# Mutating a minibinder against glutathione S-transferase GST-4.5

Target, glutathione S-transferase GST-4.5 from Pseudomonadota: MYKLYYYPRNASWVPHIFLEEMGVDYELVLVDRKSKAQKSAEYMRLNPAGRIPTLVHKDVVVFESAAICLYLCEQNPQAGLIPDVTDPLRAKFYQWLFYLNASLQPELMLYFYPAEHTTVLNCTAAIAEAQESRITEMFSLLNAELEGKTFLVGDYMTVCDYYLFMLSHWASDFKKPPLSFPSLGPYLCQLAKRQAMINVCEAEGTSLAMYDSAVQKT

Starting binder: MSDELTPEEKQKILEAVVANKIYMLEGQLEDGKENGMSEEEIIKKYKEKLEKAIKRVKKFYDIQ

Modelled complex:
Amino acid sequence: MYKLYYYPRNASWVPHIFLEEMGVDYELVLVDRKSKAQKSAEYMRLNPAGRIPTLVHKDVVVFESAAICLYLCEQNPQAGLIPDVTDPLRAKFYQWLFYLNASLQPELMLYFYPAEHTTVLNCTAAIAEAQESRITEMFSLLNAELEGKTFLVGDYMTVCDYYLFMLSHWASDFKKPPLSFPSLGPYLCQLAKRQAMINVCEAEGTSLAMYDSAVQKT
Amino acid sequence: MSDELTPEEKQKILEAVVANKIYMLEGQLEDGKENGMSEEEIIKKYKEKLEKAIKRVKKFYDIQ
Repeated sequence: MYKLYYYPRNASWVPHIFLEEMGVDYELVLVDRKSKAQKSAEYMRLNPAGRIPTLVHKDVVVFESAAICLYLCEQNPQAGLIPDVTDPLRAKFYQWLFYLNASLQPELMLYFYPAEHTTVLNCTAAIAEAQESRITEMFSLLNAELEGKTFLVGDYMTVCDYYLFMLSHWASDFKKPPLSFPSLGPYLCQLAKRQAMINVCEAEGTSLAMYDSAVQKT
Repeated sequence: MSDELTPEEKQKILEAVVANKIYMLEGQLEDGKENGMSEEEIIKKYKEKLEKAIKRVKKFYDIQ
């Protein structure tokens, strides 16, 4: 039995989608950010970083959304969400997973929390504007990679696809949103139609309405 | 069949974007409290960011 410590629309979203996609038995444990439960002594004993998510499985306690997703893939190889270790695509899978987790996601966090990155608070709007431009270039790179493709890595769903979806969803109100890109936009819309995505969004109270219209009305 | 979004579809999209933005702004509200900002200053900044997001989404989806 997997236990996912989560909060709606948080980085726990990707591990939640993968638990649902794999069809494994899991339990959700709410960590209420509004009451700062992620900073409680109880939660910090599981996750000393004080962040969401955390996965508990048997004696294993693991945090970091990307690490959780890799652990789930290794525990459930029949799900086929990661190229085999001998497949040349495994290198491309790691390349894109770490681009998303270690390059794109940190730029987005700086965009959302610019006050944590300056001692001069009247500069936060300028920092956020610069970050939006940099992040838009990163989405352009991902858009170019997706040209003529259904999935980011190979011809089938991997961890990278729902990870990219989550990060794109966070940027939905950008001046040039991910949905505006000619390859990335339709890619996001097709992922939004997957049953695991629908089920998780219903459970977390997240609307996918923005993805219906972009595909059908452009 | 119309090529344009219906008023109901536009409302659903706007609601989805607003919900997403409110979630992202909750963390910024906590940061403001930790930095000694008054609740009123935090709420004002929050509303300004939300209004900006709404304006951008209305422009992208051609919503009035």

All structures and binding effects described here were computed, and none was measured.

1. The first mutant was A16R+N20T+E26A. In the starting binder, which served as the baseline, A16 grazed target S207 and M210, N20 hydrogen-bonded to target S172 and the H169 backbone, and E26 formed a salt bridge with target K34. With these first-helix mutations, the complex was predicted to be much less stable. No reliable pose emerged, so the lost polar contacts could not be separated from possible crowding by arginine.

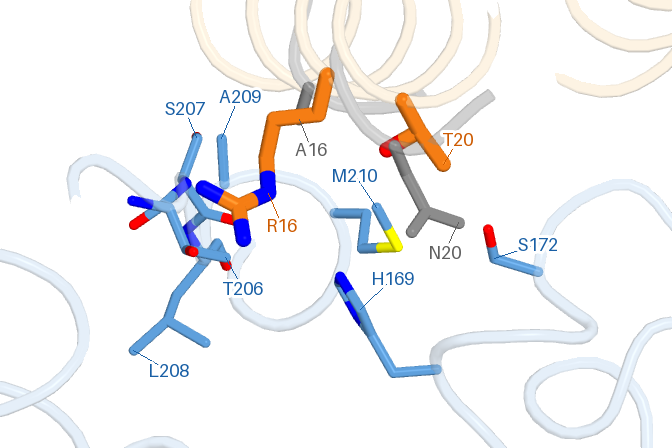
N20T and A16R on the baseline pose near target H169, S172 and M210, with old side chains gray, new ones orange and target residues blue. In every panel, a dashed line is a polar contact in that particular model; some don't hold up in repeat predictions, and the text doesn't count them.

2. R56K+F60Y altered the second helix. R56 paired with target E132, hydrogen-bonded to the D173 backbone and lay against F174 and K175, while F60 rested on target P177, L179 and S180. The predicted grip loosened greatly. Although both mutations were conservative, the binder could not be placed with confidence.

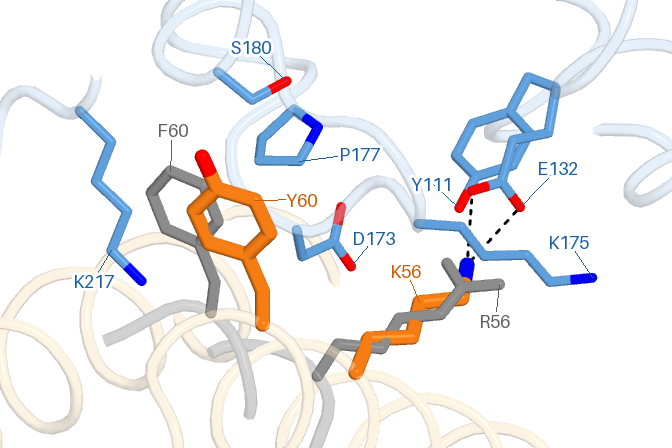
R56K and F60Y beside target E132, D173, K175 and P177.

3. K21E reversed the charge of a first-helix lysine that leaned on target D173 and formed a salt bridge with it. The mutant was expected to bind far less strongly. It had no dependable pose, probably because an attraction to the aspartate had become a repulsion.

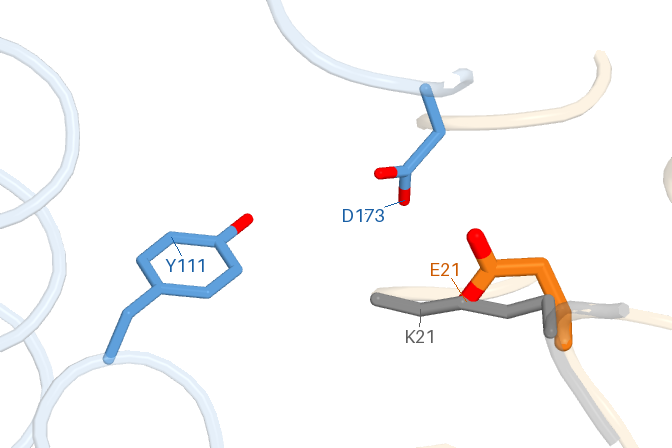
K21E with target Y111 and D173.

4. In K12V+M24Y, the first helix gave up a lysine that brushed target A209 and a methionine that sat against target F112 and W170. The modelled complex became less stable. V12 still brushed A209, and Y24 kept both aromatic neighbors while adding hydrogen bonds to target W170 and the R9 backbone. These contacts did not explain the decline.

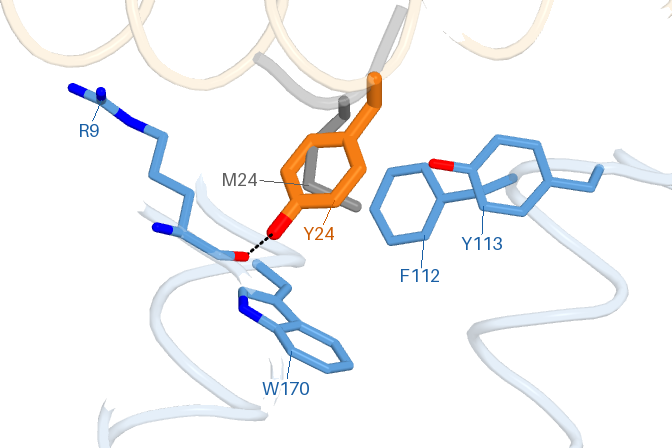
M24Y among target R9, F112, Y113 and W170.

5. R56K+F60L again replaced the arginine paired with target E132, this time also shrinking the side chain on target P177, L179 and S180. The computed grip was much looser, and no trustworthy pose was found. The lysine shared with mutant 2 was one suspect, but position 60 might equally have needed phenylalanine's shape.

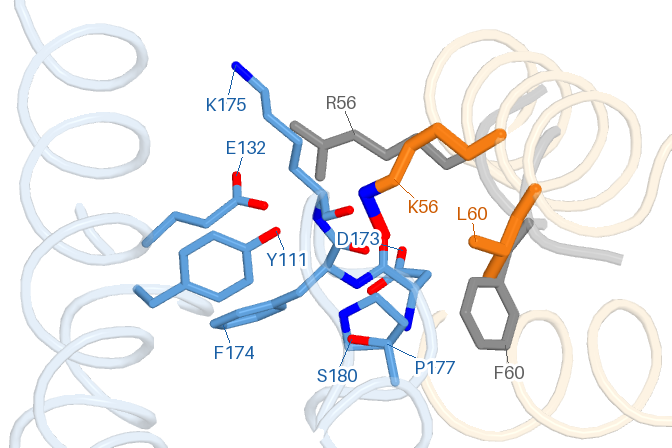
R56K and F60L near target E132, F174, P177 and S180.

6. D31Y+R56I removed a first-helix aspartate lying close to the like charge of target E116, along with the arginine beside target E132 and D173. Binding was predicted to be far weaker. With no credible pose, any benefit from relieving the repulsion remained hidden.

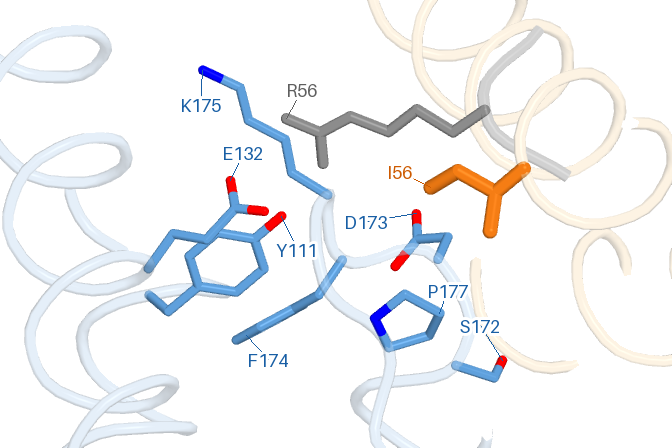
R56I near target E132, D173, F174 and K175.

7. L5W+E26W put tryptophans in place of a loop leucine touching target S213 and the glutamate paired with target K34. Predicted stability fell. W5 met target V215 and hydrogen-bonded to the A214 backbone, while W26 lay against K34 with no charge to pair. Binder R56, F60 and Y61 lost contacts with target F174, L179 and M210, respectively, suggesting that the added bulk had shifted the binder.

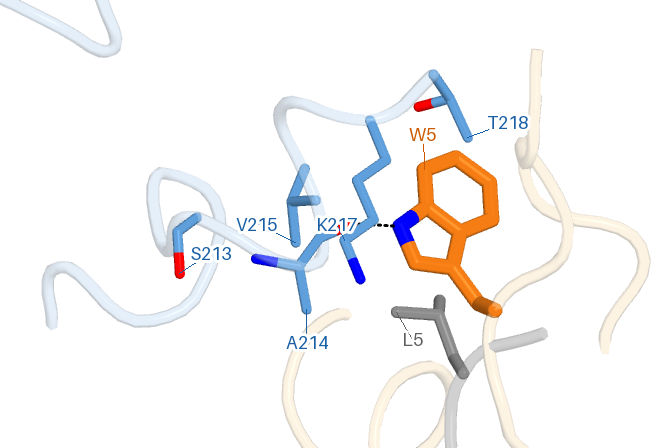
L5W beside target S213, A214 and V215.

8. D3E+K21F lengthened a loop residue with no steady target contact and made the partner of target D173 aromatic. The modelled grip slackened sharply, leaving the pose uncertain. As in mutant 3, the salt bridge to D173 could no longer form.

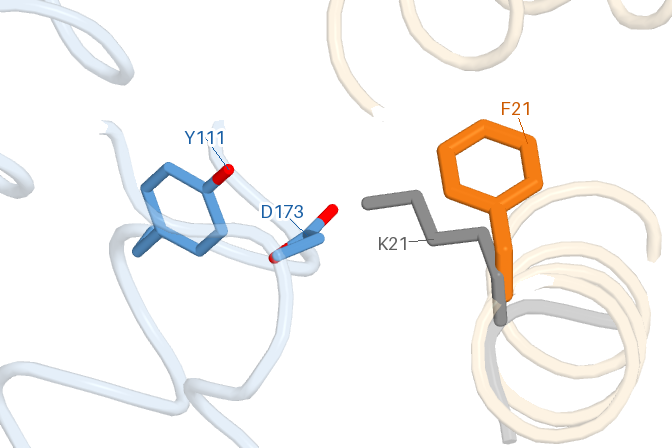
K21F with target Y111 and D173.

9. D3E was then tested alone, at the same loop position that had no lasting contact. The mutant was expected to bind about as strongly as the baseline and was not kept. E3 only skimmed target A214, while binder D31 reached target Y113 and binder K45 hydrogen-bonded to target T124. This neutral result pointed to K21F as the damaging part of mutant 8.

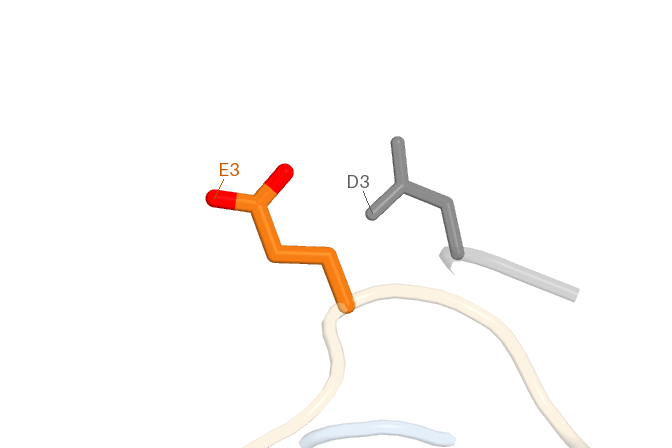
D3E, with the old binder laid onto the new pose and no target residue near enough to draw.

10. N20H+F60W enlarged both the asparagine bonded to target H169 and S172 and the phenylalanine on target P177, L179 and S180. The complex was computed to be much less stable, with no well-defined pose. Either ring might have fitted poorly; no mutation of F60 had been tested alone.

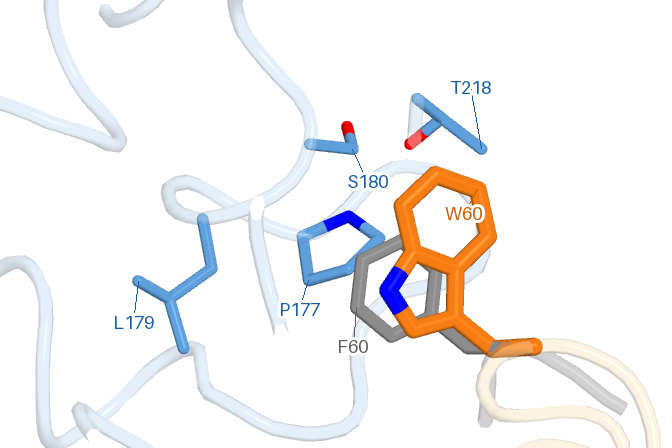
F60W near target P177, L179 and S180.

11. L5V+I13K+R56M changed the leucine at target S213, a first-helix isoleucine against target A209 and M210, and the arginine at target E132. The predicted hold was greatly weakened, and the binder's placement was unresolved. Putting a charge on the nonpolar A209 and M210 patch was one plausible cost among the three mutations.

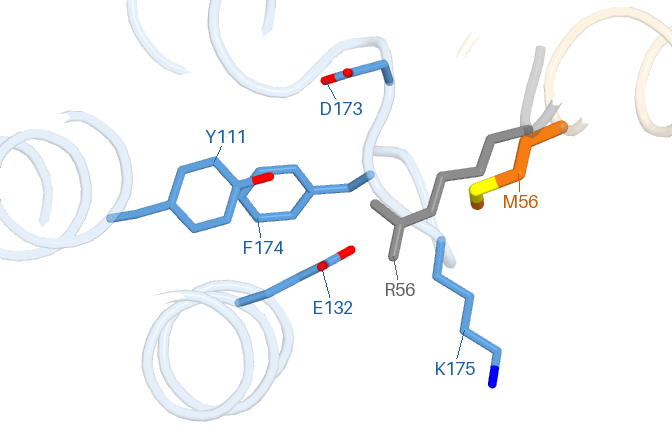
R56M on the baseline pose near target E132, D173, F174 and K175.

12. E34K reversed a first-helix charge that formed a salt bridge with target K36. The mutant was predicted to bind less strongly. The new lysine made no lasting target contact, consistent with two positive side chains avoiding each other.

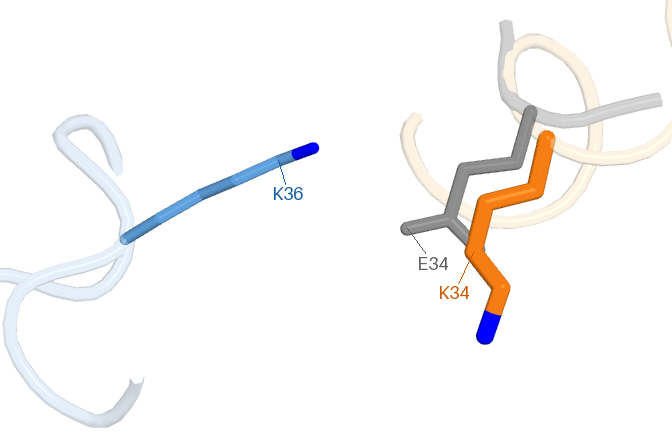
E34K with target K36.

13. G27F+R56N replaced a first-helix glycine that scarcely reached target R33 and Y113, and the arginine spanning target E132 and D173 to K175. The modelled complex was more stable, and this mutant became the baseline. F27 settled against target Y7, R33, K34 and Y113, apparently filling space that glycine had left empty. N56 lost the salt bridge but kept the D173 backbone hydrogen bond and the F174 and K175 contacts. Binder D31 and N35 gained contacts around target Y113, A115 and E116, whereas binder M24 left target F112 and W170. Neither mutation could be credited alone, but arginine at 56 was evidently dispensable here.

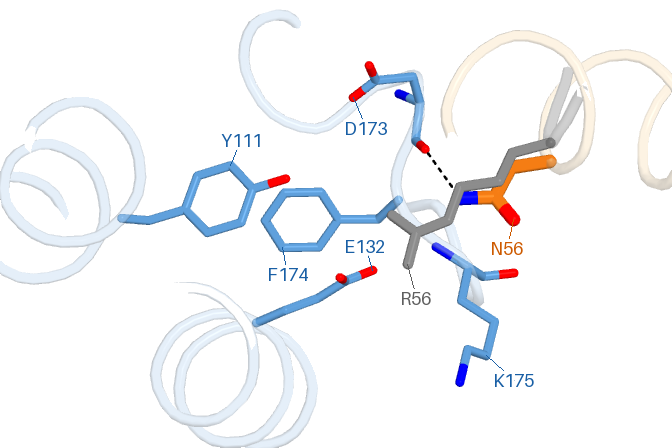
R56N beside target E132, D173, F174 and K175.

14. N20Q lengthened a residue that, in the new baseline, had lost its hydrogen bonds and only grazed target R9. The computed grip tightened, and the mutation was carried forward. Q20 lay against target H169, while binder V17 gained target S172 and D173 and binder Y23 lost target Y7. The extra methylene probably let the amide side chain span a gap that asparagine no longer crossed.

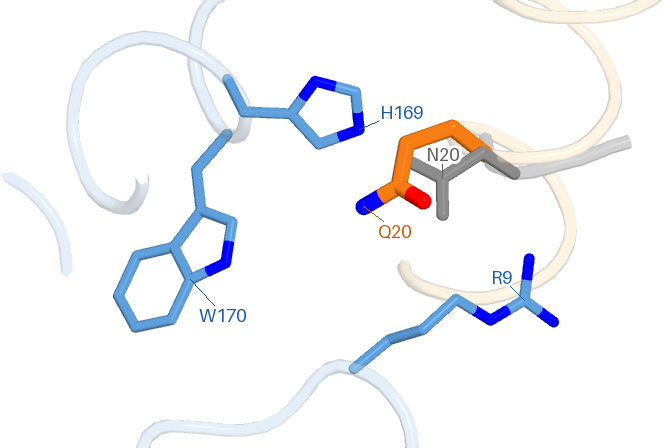
N20Q among target R9, H169 and W170.

15. V17I+Y23E+N35H ran along the first helix. V17 touched target S172 and D173, Y23 lay on target R9 and hydrogen-bonded to the P8 backbone, and N35 touched target A115. Binding was predicted to be stronger, and all three mutations entered the baseline. I17 contacted target S172 and M210, H35 covered target A115 and E116, and E23 formed a hydrogen bond to target Y7 and a salt bridge with R9. Binder E26 lost its bridge to target K34. The new charge pair and added packing plausibly outweighed that loss, though their shares were unknown.

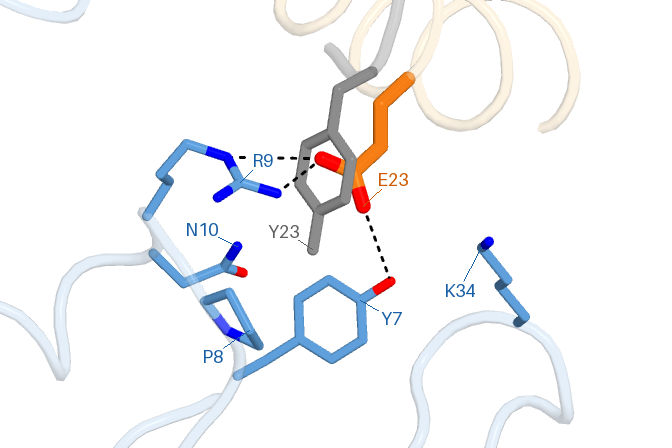
Y23E near target Y7, P8 and R9.

16. F27G+N56R restored two starting residues, removing the ring against target Y7, R33 and K34 and the asparagine bonded to the target D173 backbone. The complex was expected to be less stable. R56 regained target E132, but binder K52 lost its own salt bridge to that glutamate. G27 only brushed target Y113, and binder E23 lost its hydrogen bond to target Y7. Renewed contacts from binder M24 to target F112 and W170 apparently did not compensate, again supporting F27 and N56 as a pair.

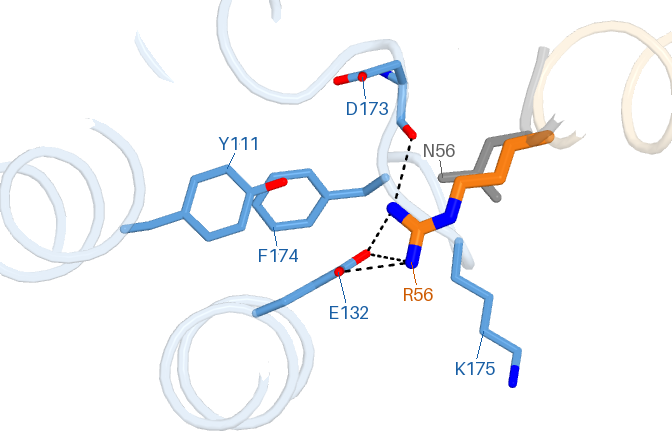
N56R beside target E132, D173, F174 and K175.

17. E23I+F27L+A53Y changed the glutamate bonded to target Y7 and R9, the neighboring phenylalanine on target Y7, R33 and K34, and a second-helix alanine against target D173. The predicted grip loosened drastically, and no convincing pose remained. Lost charge pairing, reduced packing or crowding at D173 could each have contributed.

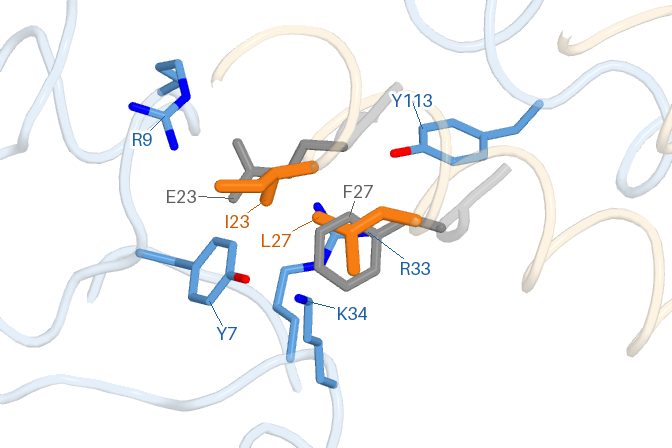
F27L and E23I near target Y7, R9, R33 and K34.

The best design was mutant 15, carrying V17I+N20Q+Y23E+G27F+N35H+R56N. It had a confidently modelled interface and was predicted to bind far better than the starting binder.

Final binder: MSDELTPEEKQKILEAIVAQKIEMLEFQLEDGKEHGMSEEEIIKKYKEKLEKAIKNVKKFYDIQ

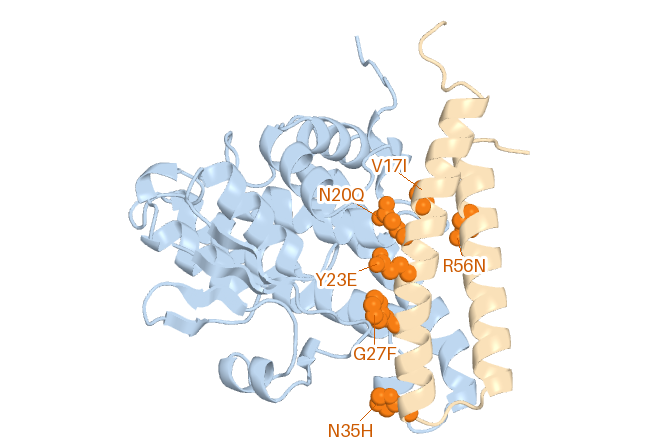
The final complex, with the target pale blue, the binder pale orange and the side chains that differ from the start as orange spheres.

The predictions favored a binder that matched this target's charges: lysine at binder position 21 for target D173, glutamate at 34 for target K36, and glutamate at 23 for target R9. They also favored glutamine at 20, which hydrogen-bonded to target H169 in the final model. Positions 20, 21 and 34 had the clearest support, from single mutations.

With support only from combined mutations, the predictions favored phenylalanine at 27 against target Y7, R33 and K34, together with asparagine at 56 on the target D173 backbone. The preferred design also placed isoleucines at 13 and 17 by target M210, histidine at 35 by target A115 and E116, and phenylalanine at 60 on target P177 and L179. The predictions argued against reversing the charges at 21 or 34, making 21 aromatic, or adding bulk at 5 and 26 together. More tentatively, they favored keeping F60 and a small residue at 53.